# A nanobody against a phage tail assembly chaperone-like protein

The surface this nanobody covers is a helical stretch of the target and the loops that follow it, a mixture of polar side chains, exposed backbone and hydrophobic patches. The target is a phage tail assembly chaperone-like domain-containing protein, possibly just one domain of it.

Target sequence: MAKLRVLTKEERIRRAWAALRAERNRRLADADWIVVRAYERGEPVPEEWANYRQALRDLPGILTDEQVLAGDVPWPVRPDETTKEKIGGGAP

Starting nanobody: QVQLVESGGALVQPGGSLRLSCAASGFTVRNYIMRWYRQAPGKEREWVAGMTAYGVVTSYEDSVKGRFTISRDDARNTVYLQMNSLKPEDTAVYYCNVDSDPDYWGQGTQVTVSS

A model of the two together, with the target as the first chain:
């Protein structure tokens, strides 16, 4: 059989969700170091990191098929990458 | 027992604003995924907006982005939907939802946008 098979809409949706969960899991793993460090030090995980990790776990629960297909995913920002609002002192 | 009560629905002119409230009891809203849905006459219920636990991420259906804002007041255990630049197509019953097992829904509040 030499004909290429076109994916159904349902198959595209399933692949898109699988990719989303895979990327979410990679981001969780990239944040595992803070949990391991807290454990080794006998300290609680810092609140902002715990909240970031929870937002990653929650993310699939606030998206539609269309958002995931389009890649319009509002990924939480890592606490060490938080963008601050620019203060207007540099305007020309 | 878990209860969600929506309020704030009204008749409003196009371009107007409303703030819907979802007062929750029996659980702490901060710890759960909270969502708003709506159902227009003759249509299926559709998701409008959602917020992750602790409010780190919010997300919106495309037709309401930039016009609607989900928020919460933890002291009042209440979730809000601020709706600006309202259009006739926003006319619907709006429902609050908590993502749990089983999930829970409020009874809804009617929003009507008409001249």
């Amino acid at each position: 059989m030499a004909k290429l098979r076109v994916l159904t809409k349902e198959e595209r949706i399933r692949r898109a969700w699988a990719a989303l969960r895979a990327e979410r899991n990679r981001r969780l793993a990239d944040a595992d170091w803070i949990v391991v460090r807290a454990y080794e030090r006998g300290e609680p995980v810092p609140e902002e990191w715990a909240n970031y990790r929870q937002a990653l776990r929650d993310l699939p629960g606030i998206l539609t098929d269309e958002q995931v297909l389009a890649g319009d995913v509002p990924w939480p920002v890592r606490p060490d990458e938080t963008t601050k609002e620019k203060i207007g002192g540099g305007a020309p | 027992q878990v209860q969600l009560v929506e309020s704030g629905g009204a008749l409003v002119q196009p371009g107007g604003s409303l703030r819907l409230s979802c007062a929750a009891s029996g659980f702490t809203v901060r710890n759960y995924i909270m969502r708003w849905y709506r159902q227009a006459p003759g249509k299926e219920r559709e998701w409008v907006a959602g917020m992750t636990a602790y409010g780190v991420v919010t997300s919106y259906e495309d037709s309401v982005k930039g016009r609607f804002t989900i928020s919460r007041d933890d002291a009042r255990n209440t979730v809000y939907l601020q709706m600006n630049s309202l259009k006739p197509e926003d006319t619907a019953v709006y429902y609050c939802n908590v993502d749990s097992d089983p999930d829970y829904w409020g009874q809804g509040t009617q929003v009507t946008v008409s001249s």

Numbering runs sequentially along each chain, without an antibody numbering scheme. All structures and binding effects here are model predictions, and experiments might show something different. Each step makes substitutions in the nanobody and is compared with the incumbent, the best design up to that point.

## 1. I33N, G50L, Y54N

Together, I33N, G50L and Y54N are predicted to be very damaging. The variant has no reliable placement on the target. In the starting design, binder I33 in CDR1 rests against target D58, while in CDR2, G50 grazes target I62 and Y54 lies against target N51 and Q54. The asparagines offer less nonpolar surface and the leucine may crowd the interface, but these effects cannot be separated.

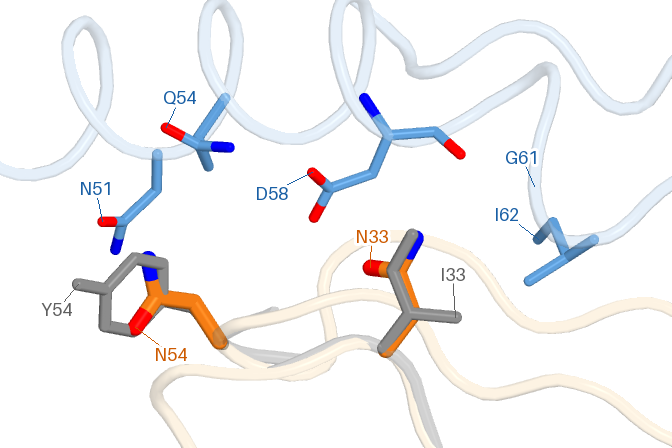
I33N and Y54N overlaid on the earlier pose near target N51, Q54 and D58, with old side chains gray, new ones orange and target residues blue. Dashes in these pictures mark polar contacts in a single prediction; the text goes by what most predictions agree on, which may be fewer bonds.

## 2. I33L, R35V, S59I

The combination of I33L, R35V and S59I is expected to hurt badly, and its binding position is uncertain. Binder R35 in CDR1 had hydrogen-bonded to the backbone of target G61, and S59 in CDR2 to target Q67 and the I62 backbone. Valine and isoleucine side chains cannot make such bonds, which may matter more than the modest reshaping at position 33.

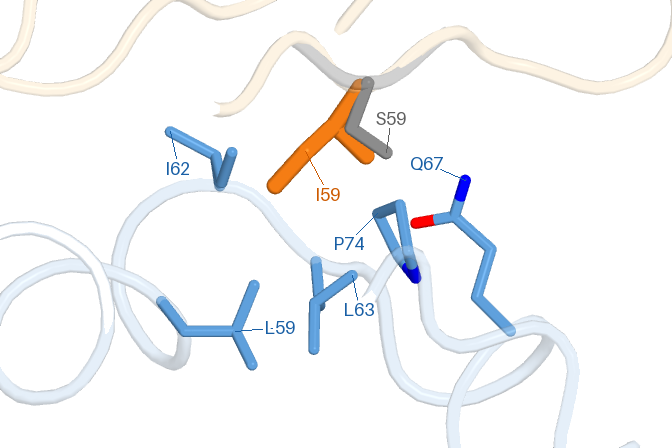
S59I overlaid on the earlier pose, beside target I62, Q67 and P74.

## 3. A53R, S59N

A53R with S59N, both in CDR2, is predicted to be strongly advantageous, and the pair enters the incumbent. Binder R53 keeps the backbone hydrogen bond to target D58, adds a salt bridge to it and leans against target Q54 and D58. Binder N59 preserves serine's bonds to target Q67 and the I62 backbone while reaching target P74. The binder's framework D62 also gains a hydrogen bond to Q67. Either substitution could account for the gain.

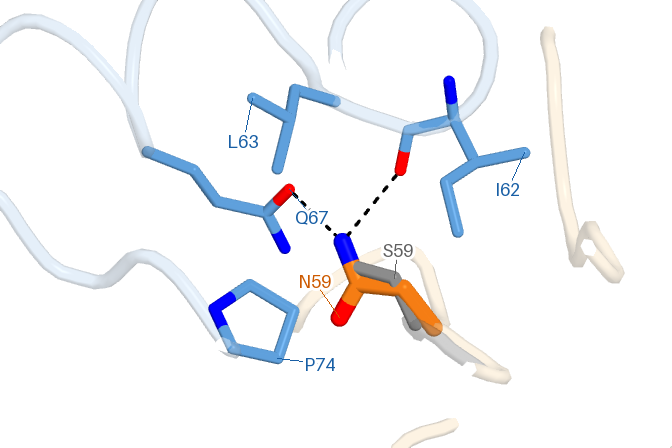
S59N among target I62, L63, Q67 and P74.

## 4. Y54G, N59S

Y54G and N59S are expected to hurt considerably. Glycine gives up the tyrosine's contact with target N51 and Q54, and probably loosens CDR2. Serine keeps the hydrogen bonds at binder position 59 but falls short of target P74, and the bond from binder D62 to target Q67 disappears. Both ends of the CDR2 contact surface are thus reduced at once.

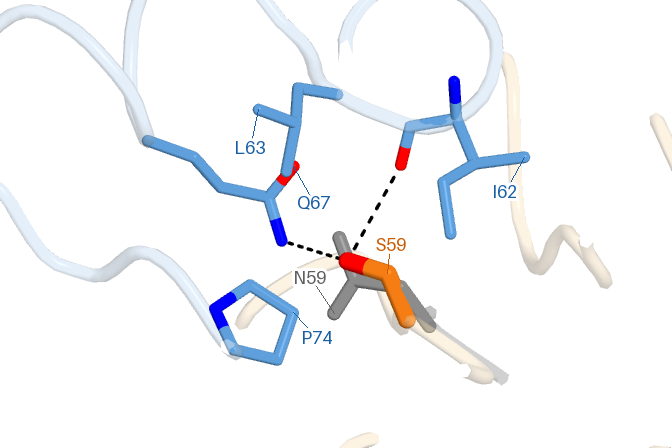
N59S next to target I62, Q67 and P74.

## 5. Y32H, I33M, D99K

Y32H, I33M and D99K are expected to help, and all are carried forward. Binder M33 extends beyond isoleucine's contact with target D58 to reach G61 and I62, and binder R35 now also touches I62. Neither position 32 in CDR1 nor position 99 in CDR3 has a persistent target contact before or after. The flexible methionine is the most visible explanation, though indirect effects from the others remain possible.

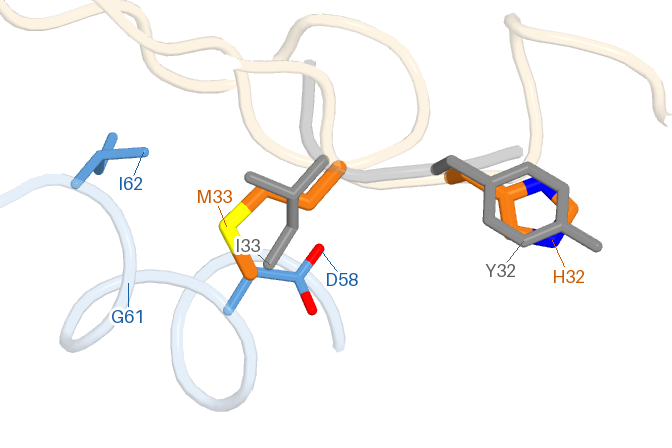
I33M and Y32H, with target D58, G61 and I62.

## 6. M33H, Y54S

The prediction for M33H with Y54S is severely damaging. No dependable complex emerges. Histidine puts a rigid, polar ring where methionine lay across target D58, G61 and I62, and serine removes the aromatic ring beside target N51. Either could weaken the fit.

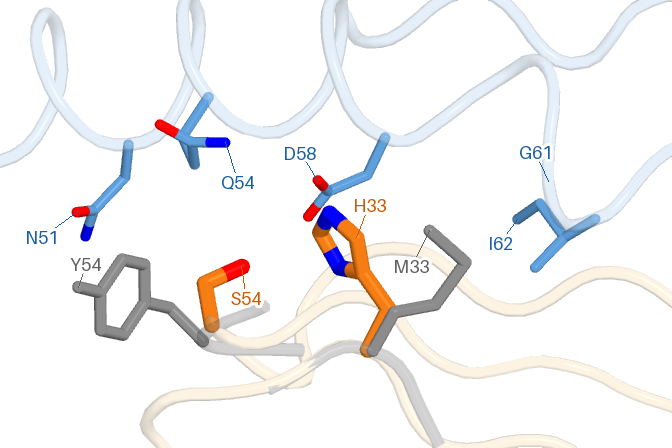
M33H and Y54S overlaid on the earlier pose near target N51, D58, G61 and I62.

## 7. T52I, R53W, N59S

Changing CDR2 by T52I, R53W and N59S is expected to hurt greatly, leaving the binding mode unresolved. Binder T52 had nestled against target A55, D58 and I62, where isoleucine may be too large. Tryptophan cannot reproduce the salt bridge from binder R53 to target D58, and serine shortens the side chain that reached target P74.

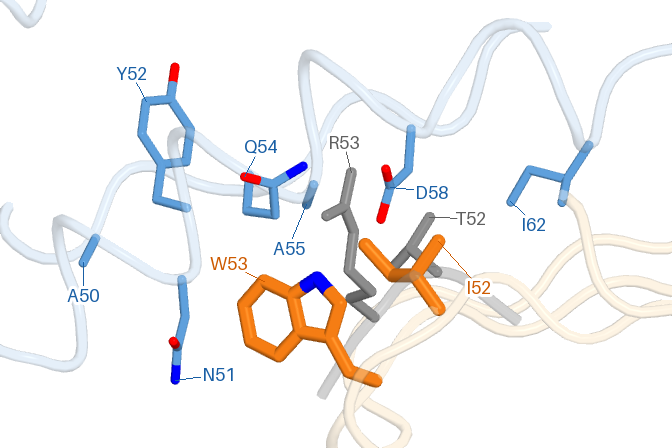
R53W and T52I overlaid on the earlier pose along target Q54, A55, D58 and I62.

## 8. M33I, N59S

Restoring the starting residues through M33I and N59S is predicted to be damaging. Binder I33 touches only target D58, and S59 loses target P74. The contacts from binder R35 to target I62 and from binder D62 to target Q67 also go, and a new one between binder K99 and target G61 does not compensate. This supports M33 and N59 as a pair, without dividing the credit.

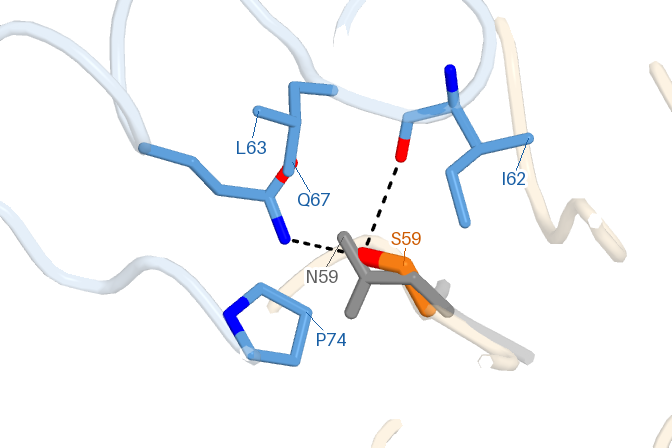
N59S with target I62, L63, Q67 and P74.

## 9. R53A

R53A alone is predicted to be advantageous, so alanine returns to the incumbent. The salt bridge to target D58 and the side-chain contact with target Q54 and D58 vanish, while the backbone hydrogen bond to D58 stays. The contacts do not explain the gain, though restraining and partly dehydrating an arginine may cost more than its salt bridge repays. In hindsight, S59N probably drove the improvement in step 3.

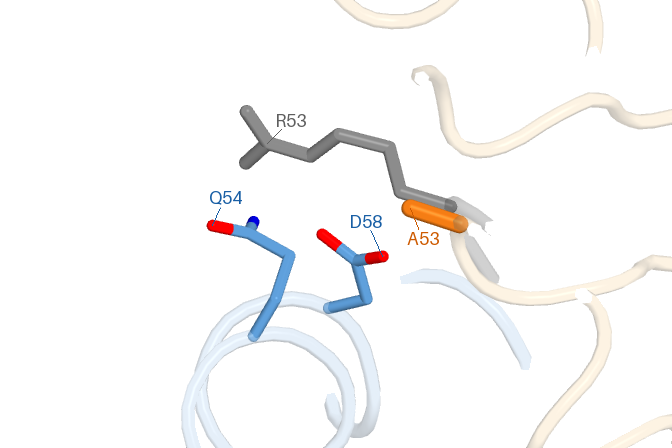
R53A beside target Q54 and D58.

## 10. V57L, N59R

V57L and N59R, both in CDR2, are expected to hurt substantially. Binder L57 gains target A55 but loses P74, and binder T52 loses its own contact with A55. Binder R59 reaches target D72, forming a salt bridge and a hydrogen bond to its backbone, but gives up the bonds to target Q67 and the I62 backbone. That exchange looks unfavorable, although the leucine may share the blame.

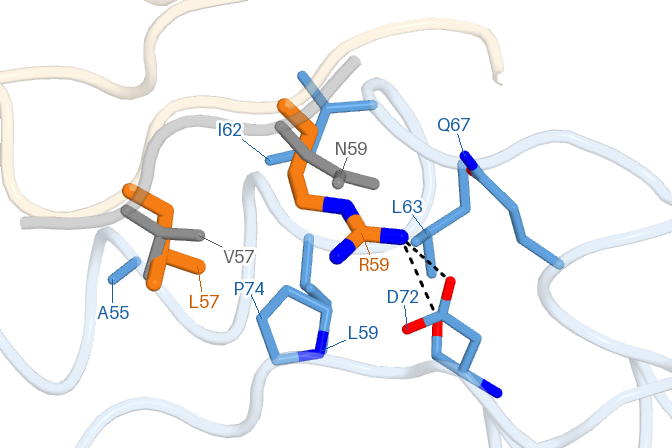
N59R and V57L among target A55, I62, Q67, D72 and P74.

## 11. T52F

On its own, T52F is predicted to be highly damaging. The nanobody no longer finds a convincing position on the target. Threonine sat close against target A55, D58 and I62, and the likely explanation is that this space cannot hold a phenyl ring.

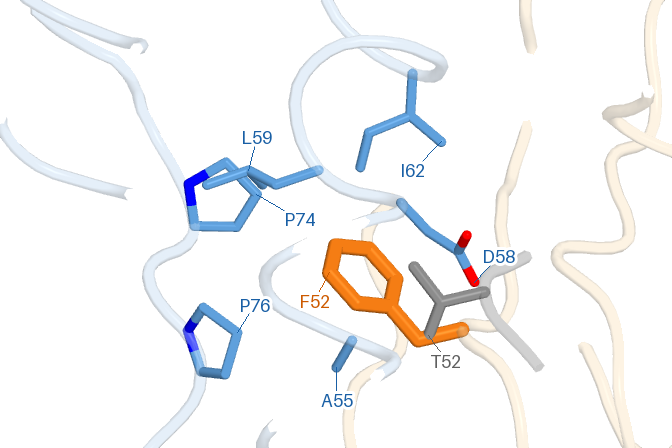
T52F near target A55, D58, L59 and I62.

## 12. A53Y

A53Y is expected to hurt. The tyrosine keeps the backbone hydrogen bond to target D58 and adds contact with target N51 and Q54, so lost contacts are not the explanation. Like arginine, it touches more of the target than alanine and fares worse, suggesting that this position contributes mainly through its backbone.

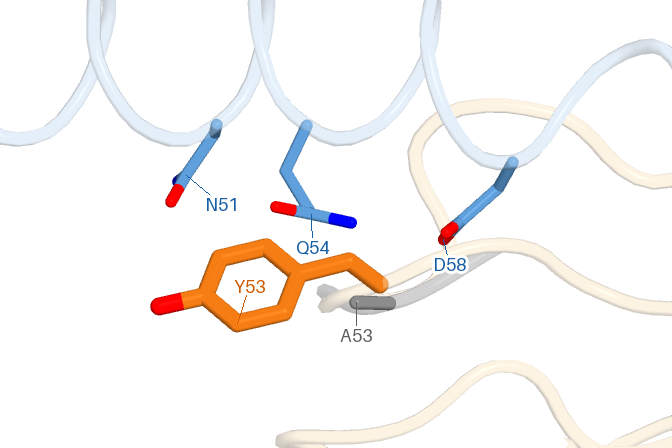
A53Y alongside target N51, Q54 and D58.

## 13. Y54W, T58H, N59R

The CDR2 set Y54W, T58H and N59R is predicted to be very damaging. Binder W54 still meets target N51, while H58 loses threonine's faint contact with target I62. Binder R59 lies against target I62, L63 and P74, but again trades the bonds to Q67 and the I62 backbone for bonds to D72. The repeat of step 10 casts suspicion on arginine, though it is not tested alone.

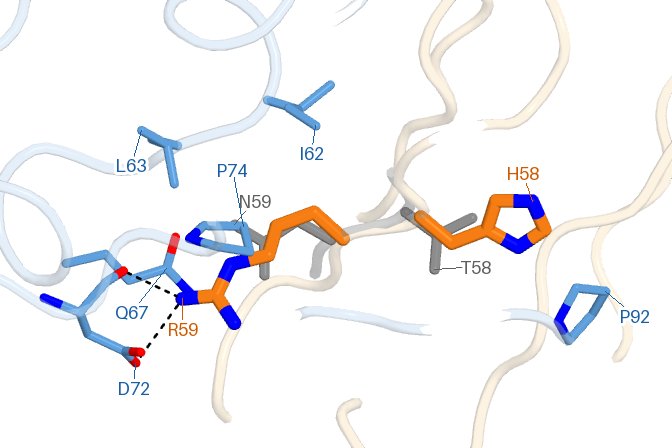
N59R and T58H near target I62, L63, Q67, D72 and P74.

## 14. Y54T, N59I

Y54T paired with N59I is expected to hurt severely, and no trustworthy pose results. Threonine removes the ring that met target N51. Isoleucine is close to asparagine in size but lacks the amide for bonding to target Q67 and the I62 backbone, so it may leave those groups without a partner.

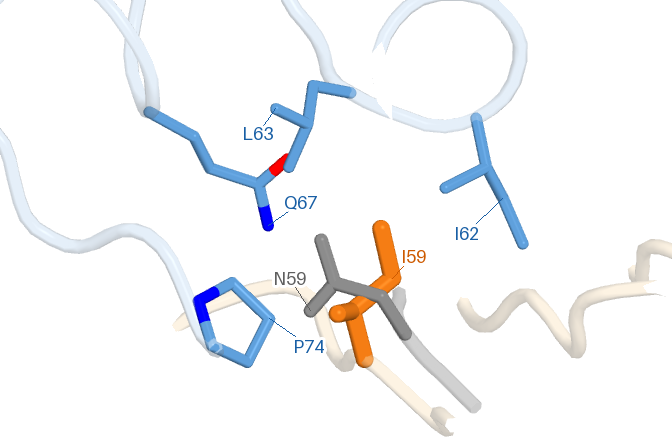
N59I beside target I62, Q67 and P74.

## 15. M33W

The single substitution M33W is predicted to be strongly damaging. Its placement on the target is uncertain. Methionine can bend along target D58, G61 and I62, whereas tryptophan's broad, rigid rings probably cannot. Hydrophobicity alone does not seem to be enough here.

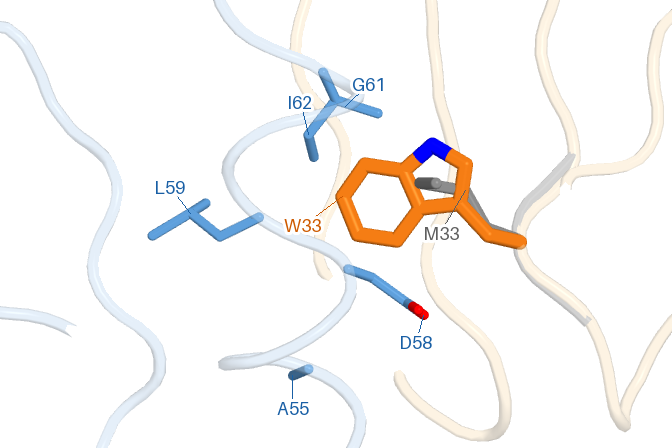
M33W overlaid on the earlier pose against target D58, G61 and I62.

## 16. T52L

T52L is expected to hurt. Leucine still touches target A55, D58 and I62, but its neighbors suffer: binder A53 loses its backbone hydrogen bond to D58, and binder V56 loses contact with target N51. The extra bulk appears to push CDR2 off the helix, consistent with the larger penalty for phenylalanine.

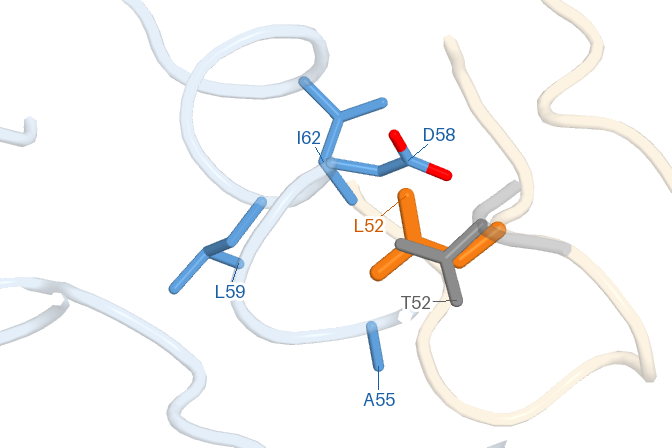
T52L against target A55, D58, L59 and I62.

## 17. M33K, Y54K, N59Y

M33K, Y54K and N59Y together are predicted to be severely damaging, with no well-defined complex. The lysines put charges where methionine met target G61 and I62 and where tyrosine met target N51. At binder position 59, a large ring replaces the compact amide bonded to target Q67 and the I62 backbone. Any of these could be responsible.

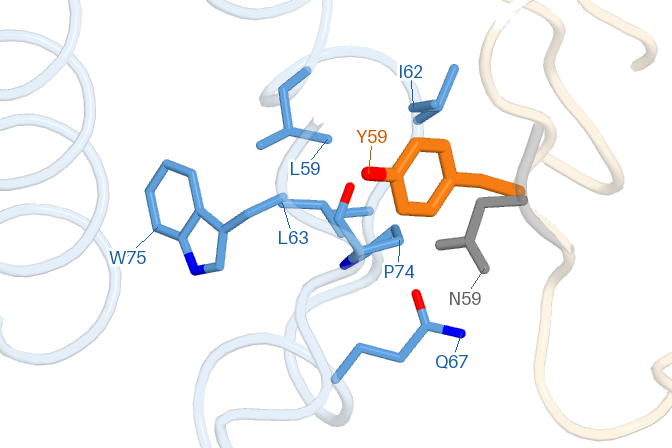
N59Y overlaid on the earlier pose near target I62, Q67, P74 and W75.

## The best design and what the target wants

The best design is the incumbent from step 9, which differs from the start by Y32H, I33M, S59N and D99K. It is predicted to bind far better than the starting nanobody, and its modelled interface is confident.

Final nanobody: QVQLVESGGALVQPGGSLRLSCAASGFTVRNHMMRWYRQAPGKEREWVAGMTAYGVVTNYEDSVKGRFTISRDDARNTVYLQMNSLKPEDTAVYYCNVKSDPDYWGQGTQVTVSS

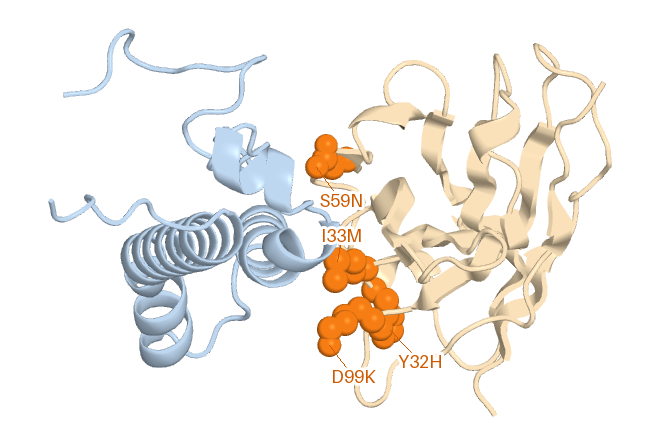
The whole final complex, with the target pale blue, the binder pale orange and side chains that differ from the start as orange spheres.

The predictions favor close nonpolar contact around target I62, supplied by binder M33, W47, T52 and V57 and bordered by hydrogen bonds. Those bonds run from binder R35 to the target G61 backbone, from the binder A53 backbone to target D58, from binder N59 to the target I62 backbone, and from binder N59, D62 and the Y60 backbone to target Q67. At the edges, binder Y54 and V56 cover target N51, and binder R30 forms a salt bridge with target E47.

On the binder, the favored choices are a flexible hydrophobic side chain at 33 (methionine), small ones at 52 and 53 (threonine and alanine), and a compact hydrogen-bonding one at 59 (asparagine). Tyrosine at 54 is worth keeping, although it is only ever replaced alongside other substitutions. The value of H32 and K99 is unresolved.

The predictions argue against tryptophan at binder position 33, added bulk at 52 or 53 and, less directly, side chains at 59 that abandon its hydrogen bonds. New salt bridges to target D58 or D72 bring no evident benefit here, and a snug fit that preserves the existing hydrogen bonds appears to matter more.